# Design review of an antibody Fv against a bacterial GIY-YIG domain-containing protein

Target sequence: MFFTYILKSVKDNKLYIGYTSDLRKRLKEHNSGLVKSTRPRKPLILVYYEAYASKQDAVKREHNLKLQAKALSQLKNRIKSSLEA

Starting Fv: VH: QVQLVQSGAEVKKPGASVKVSCKASGYTSKYYLINWMRQAPGQGLEWMGWILLANGKTTYADKFQGRVTFTLDTSISTAYMELSRLRSDDTAVYYCARSRSFPPLGILDYWGQGTLVTVSS VL: DVVMTQSPLSLPVTLGQPASISCRSSQSLLNFNGLNSLHWYLQKPGQSPQLLIYLGSYRFSGVPDRFSGSGSGTDFTLKISRVEAEDVGVYYCMQAIQEPYTFGQGTKLEIK

The site on this GIY-YIG domain-containing protein centred on a strand bearing Ile45 and Leu46. Light CDR-L1 lay against that strand and the helix spanning target Leu23 to Asn31, while CDR-L2 covered target Lys42 and Pro43. The heavy chain met the strand and the target's C-terminal end, around Glu84 and Ala85. Residues are numbered sequentially along each chain, not by an antibody scheme.

All structures and outcomes here were computed, and no affinity was measured. Each candidate was made from, and compared with, the best design so far, called the reference.

## CDR-H3 at the target's C-terminus

Heavy S101Y replaced a serine that only grazed target Ala85. The mutation was predicted to be neutral. The tyrosine found no lasting contact, so its ring apparently added nothing to the interface.

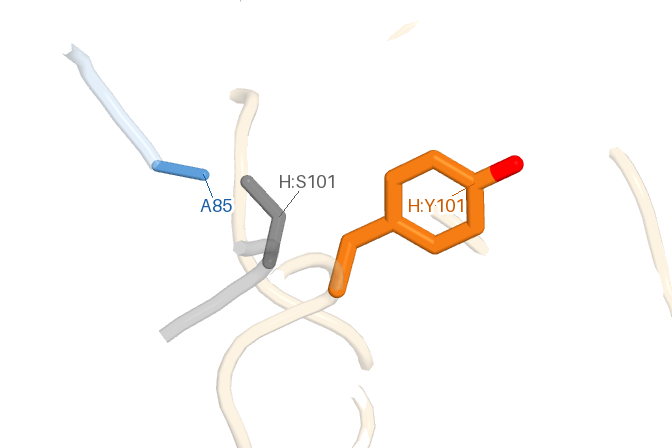
Heavy S101Y near target Ala85, with the old side chain in gray, the new one in orange and the target in blue. Each close-up shows one of several predicted models, with close polar atoms joined by dashes; a bond that most other predictions lack is treated as absent in the text.

Heavy R100Y changed an arginine that rested on target Ala85 and hydrogen-bonded to its backbone, while lying near the like-charged target Lys8. This candidate ranked far lower. It could not be placed reliably on the target, so its contacts were unknown. The arginine's hold on the chain end probably outweighed any repulsion from the lysine.

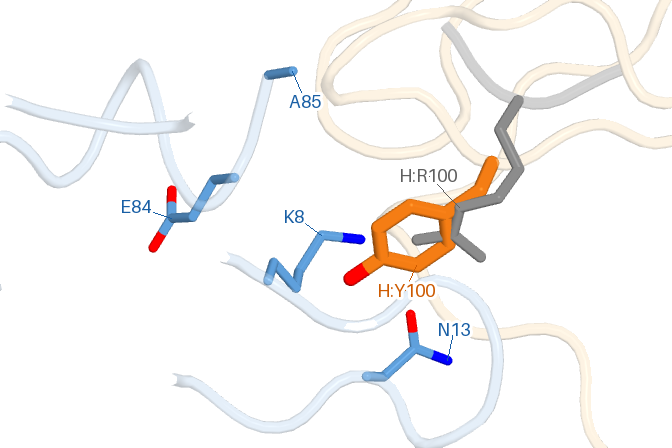
Heavy R100Y with target Lys8, Asn13, Glu84 and Ala85.

Heavy S101R put a long, charged side chain where the serine had brushed target Ala85. The ranking was essentially unchanged, and the reference stayed. Like tyrosine, arginine made no steady contact here. Heavy Arg100 was no longer close to target Lys8, and heavy Phe102 left target Ser82, with no evident net effect.

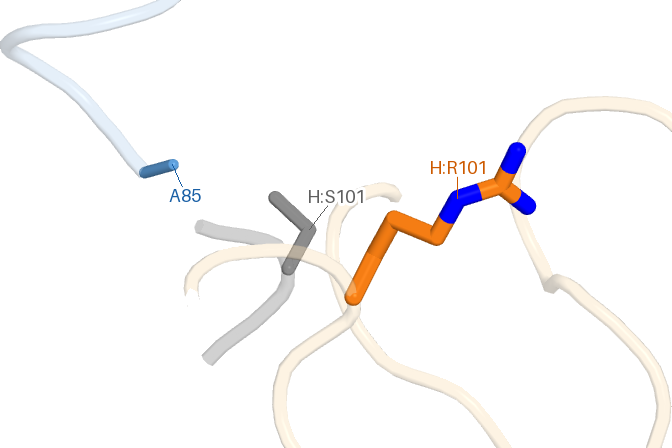
Heavy S101R beside target Ala85.

## The light chain around target Pro43

Light Y54I altered a framework tyrosine that leaned on target Pro43. Predicted affinity held about level, and the mutation was not kept. Isoleucine made no stable contact, suggesting that the tyrosine's packing mattered little. Meanwhile, heavy Pro104 took over from heavy Pro103 against target Ile45.

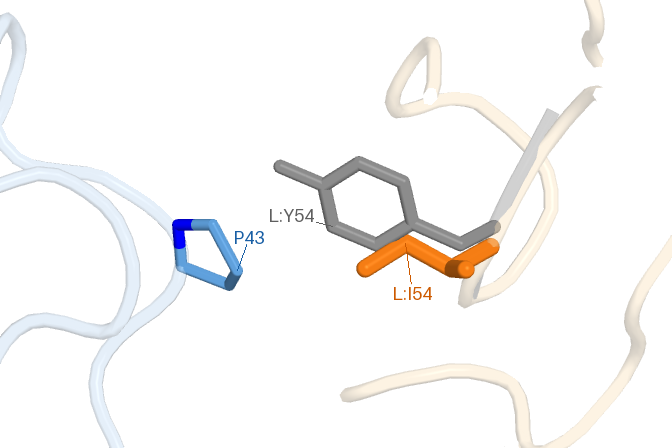
Light Y54I beside target Pro43.

Light L35M exchanged a leucine lying against target Asn31 and Pro43 for a longer, unbranched residue. It was predicted to be deleterious. Methionine touched target Pro43 and Ile45, but light Phe32 lost target Arg24 and Leu27, and light Asn33 lost its backbone hydrogen bond to target Asn31. Leucine may have helped to seat CDR-L1 against the helix.

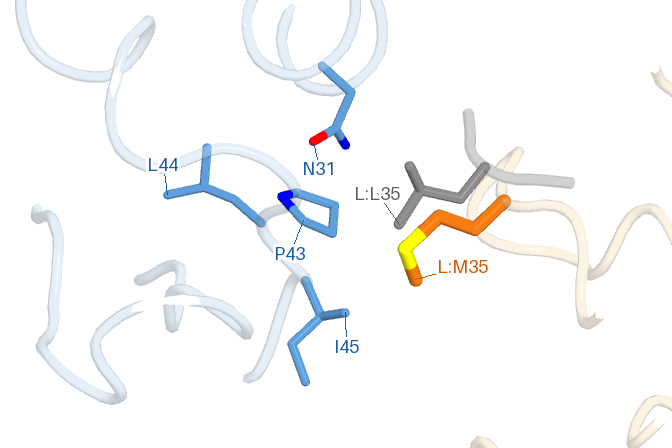
Light L35M with target Asn31, Pro43, Leu44 and Ile45.

## Aromatic residues in CDR-H1 and CDR-L1

Heavy Y31S removed a ring that covered target Glu84 and Ala85. Predicted affinity decreased. Serine retained only Glu84, probably being too short to span both residues.

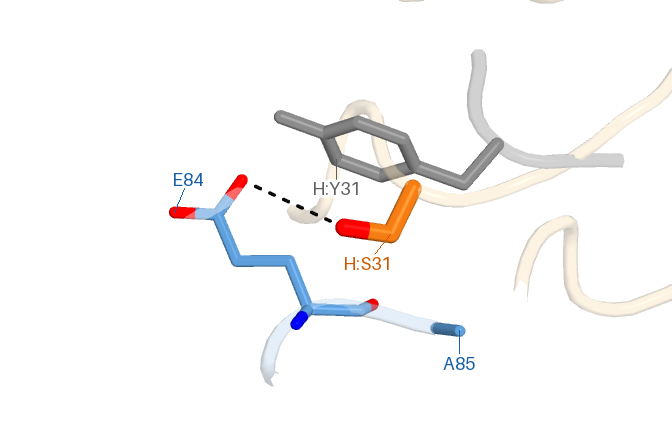
Heavy Y31S with target Glu84 and Ala85.

Heavy Y31M offered the same target pair a flexible, hydrophobic side chain in place of the ring. The candidate ranked lower. Methionine kept only Ala85, while heavy Pro104 reached target Val10 and replaced heavy Pro103 on target Ile45. Each substitute for tyrosine thus preserved a different part of its contact, which suggested that the ring's breadth mattered.

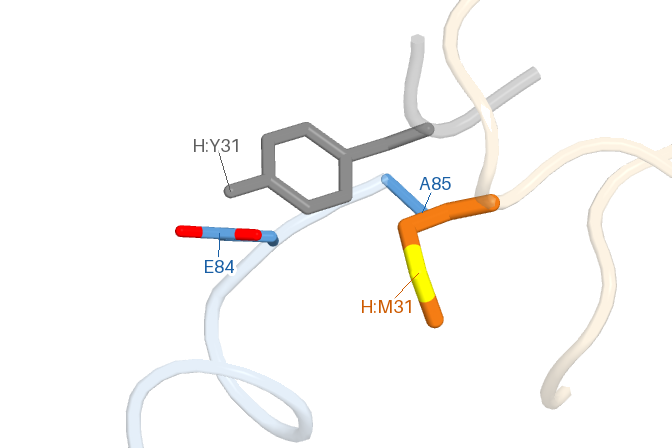
Heavy Y31M with target Glu84 and Ala85.

Light F32Q placed a polar amide where phenylalanine had nestled among target Leu23, Arg24, Leu27 and Leu46. The change was predicted to be deleterious. Glutamine made no persistent contact, and the backbone bond from light Asn33 to target Asn31 disappeared, although heavy Arg100 gained a hydrogen bond to target Asn13. The leucine-rich patch was probably a poor setting for an amide.

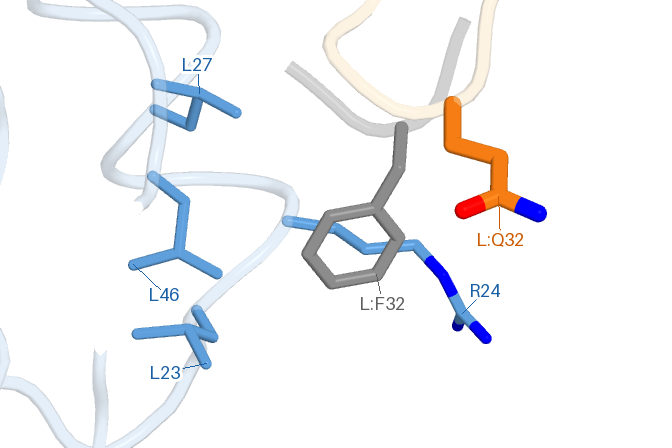
Light F32Q with target Leu23, Arg24, Leu27 and Leu46.

## CDR-H3 and CDR-L1 along the strand and helix

Heavy F102H substituted a smaller, more polar ring for one that contacted target Val47, Ser82 and Ala85. This candidate ranked higher and became the reference. Histidine kept only Ala85, and heavy Pro104 settled on target Val10 and Ile45 as heavy Pro103 withdrew. These contacts did not explain the gain, since the same proline shift had accompanied heavy Y31M.

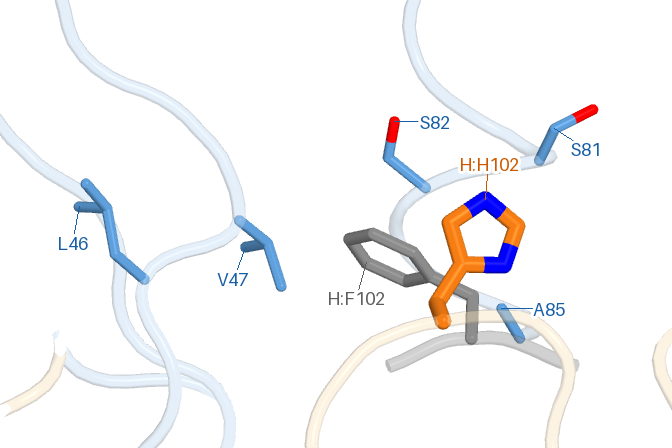
Heavy F102H with target Leu46, Val47, Ser81, Ser82 and Ala85.

Light N33G removed a side chain that lay on target Ile45 and hydrogen-bonded to the backbone of target Leu46. Predicted affinity increased, and the mutation joined heavy F102H in the reference. Glycine preserved only the backbone bond to target Asn31, but light Leu30 now reached target Lys28 and light Phe32 renewed its contact with target Leu23. Heavy Tyr31, heavy Pro104 and light Leu35 lost touch with target Ala85, Val10 and Pro43, respectively. Without a side chain against the strand, CDR-L1 may have fitted the helix better.

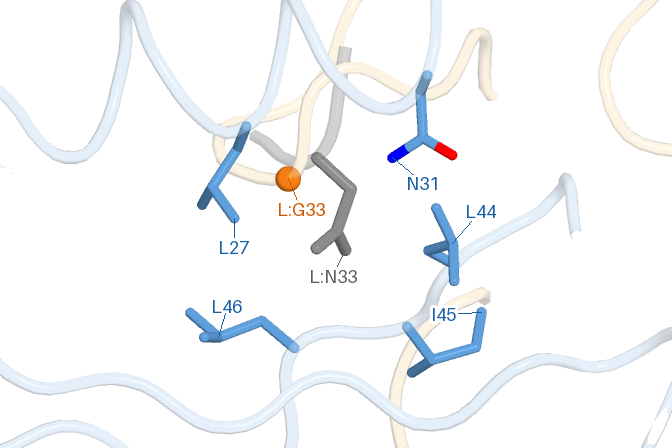
Light N33G with target Leu27, Asn31, Leu44, Ile45 and Leu46.

Light F32M kept a hydrophobic residue where the ring had met target Leu23, Arg24, Leu27 and Leu46. It was predicted to be strongly deleterious. Methionine merely skimmed Arg24 and Leu27, and the return of heavy Tyr31 to target Ala85 did not compensate. Taken with the glutamine result, this implied that the patch needed a broad, rigid surface as well as hydrophobicity.

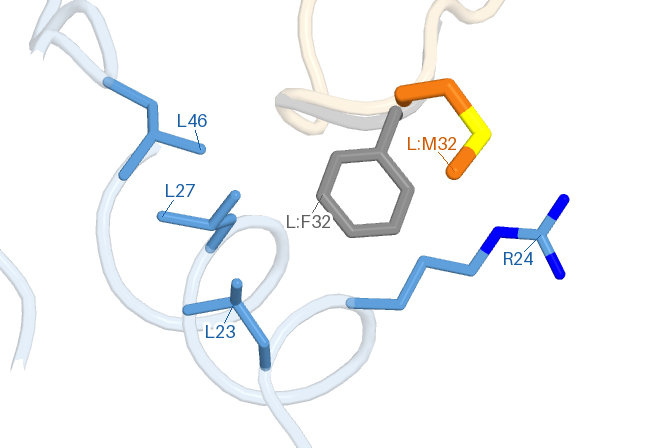
Light F32M with target Leu23, Arg24, Leu27 and Leu46.

Heavy P104G swapped a rigid proline, then resting on target Ile45, for the most flexible residue. The mutation was predicted to be beneficial and was carried forward. Glycine had no steady contact of its own, but heavy His102 gained a hydrogen bond to the backbone of target Leu46. Heavy Leu105 again met target Ile45, and heavy Arg100 was back near target Lys8. A freer backbone plausibly let the neighbouring residues settle against the strand.

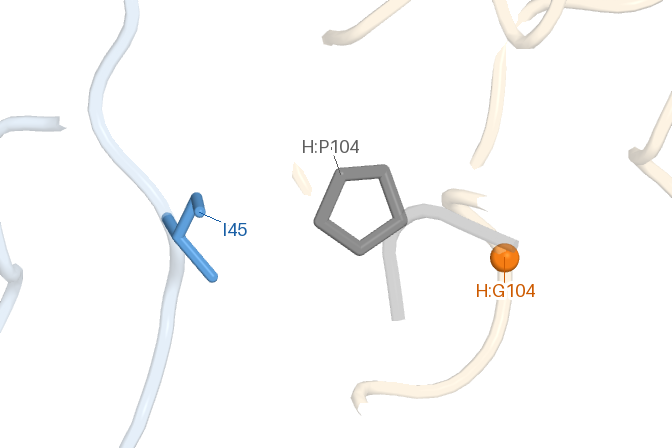
Heavy P104G beside target Ile45.

## The light-chain loops at target Asn31 and Lys42 to Leu46

Light G33N restored the original asparagine in place of a glycine whose only contact was its backbone bond to target Asn31. The candidate ranked lower than the reference. Asparagine kept that bond and recovered its packing on target Ile45 and its hydrogen bond to target Leu46. Light Leu35 regained target Pro43, but light Leu30 lost target Lys28. Contact with the strand again seemed to come at the helix's expense.

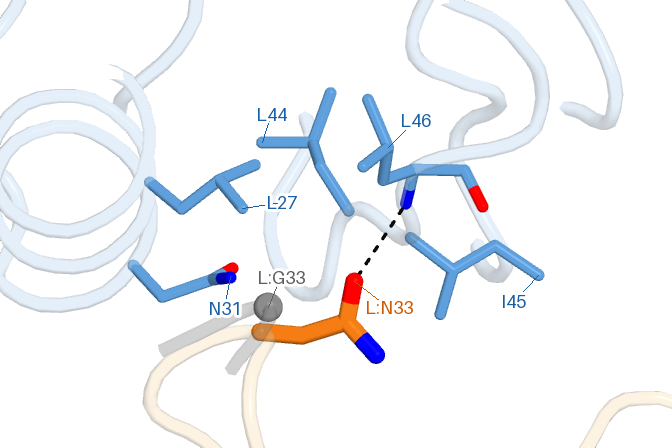
Light G33N with target Leu27, Asn31, Leu44, Ile45 and Leu46.

Light G33H added a polar ring to the same backbone contact with target Asn31. A decrease in predicted affinity followed. Histidine retained the bond, lay against target Ile45 and Leu46, and hydrogen-bonded to the latter's backbone. As with asparagine, light Leu35 gained target Pro43 while light Leu30 left target Lys28, pointing to the same trade.

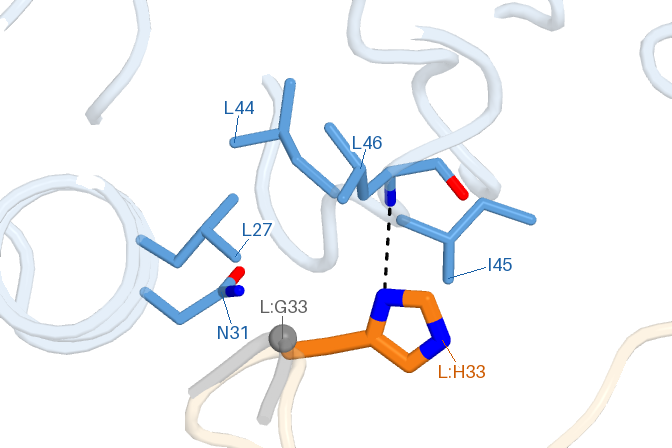
Light G33H with target Leu27, Asn31, Leu44, Ile45 and Leu46.

Light G33Y put a larger ring in place of the glycine bonded to target Asn31. It ranked far lower. Tyrosine kept that bond and touched target Ile45 and Leu46, without hydrogen-bonding to the strand. Light Leu35 and Tyr54 gained target Pro43, but light Leu30 lost target Lys28 and light Phe32 lost target Leu23. The extra bulk probably disturbed the loop's fit to the helix still more.

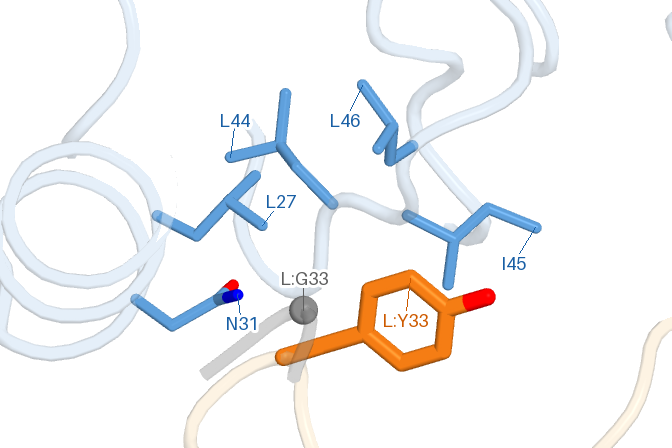
Light G33Y with target Leu27, Asn31, Leu44, Ile45 and Leu46.

Light Y58D introduced a short acidic residue where a CDR-L2 tyrosine had lain across target Lys42 and Pro43. It was predicted to be deleterious. Aspartate touched only Pro43 and formed no salt bridge with the lysine, which was apparently better served by an aromatic surface to rest against.

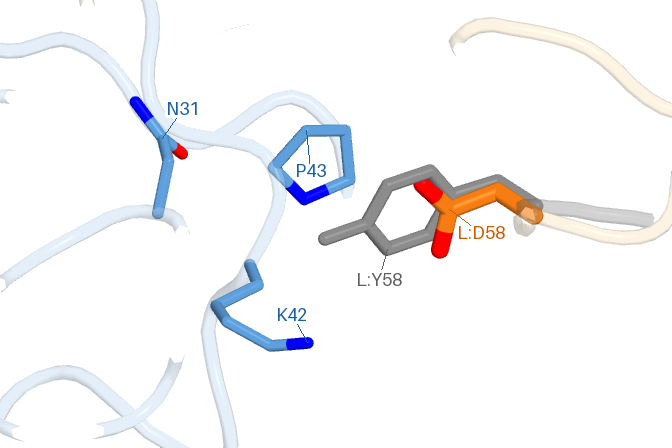
Light Y58D with target Asn31, Lys42 and Pro43.

## The interface as a whole

The best design was heavy F102H + heavy P104G + light N33G. It ranked far higher than the start, and its interface was predicted with confidence.

Final Fv: VH: QVQLVQSGAEVKKPGASVKVSCKASGYTSKYYLINWMRQAPGQGLEWMGWILLANGKTTYADKFQGRVTFTLDTSISTAYMELSRLRSDDTAVYYCARSRSHPGLGILDYWGQGTLVTVSS VL: DVVMTQSPLSLPVTLGQPASISCRSSQSLLNFGGLNSLHWYLQKPGQSPQLLIYLGSYRFSGVPDRFSGSGSGTDFTLKISRVEAEDVGVYYCMQAIQEPYTFGQGTKLEIK

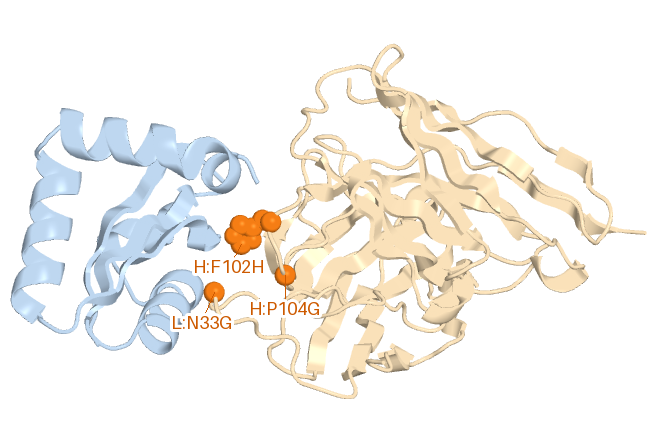
The whole final complex, with the target in pale blue, the binder in pale orange and the side chains that differ from the start as orange spheres.

The predictions favored aromatic residues at light 32 on the target's leucine-rich patch, light 58 across target Lys42 and Pro43, and heavy 31 against target Ser81 and Glu84. They also favored heavy Arg100 bonded to the target's terminal Ala85, heavy His102 within hydrogen-bonding reach of the strand, and light Leu35 beside target Asn31. Glycine was preferred at light 33 and heavy 104, probably because it let neighbouring residues fit, while heavy 101 and light 54 tolerated the mutations tried.

The changes to avoid, by these predictions, were non-aromatic replacements of light Phe32, light Tyr58 or heavy Tyr31, tyrosine at heavy 100, methionine at light 35, and side chains at light 33, especially bulky ones, even when they added contacts of their own.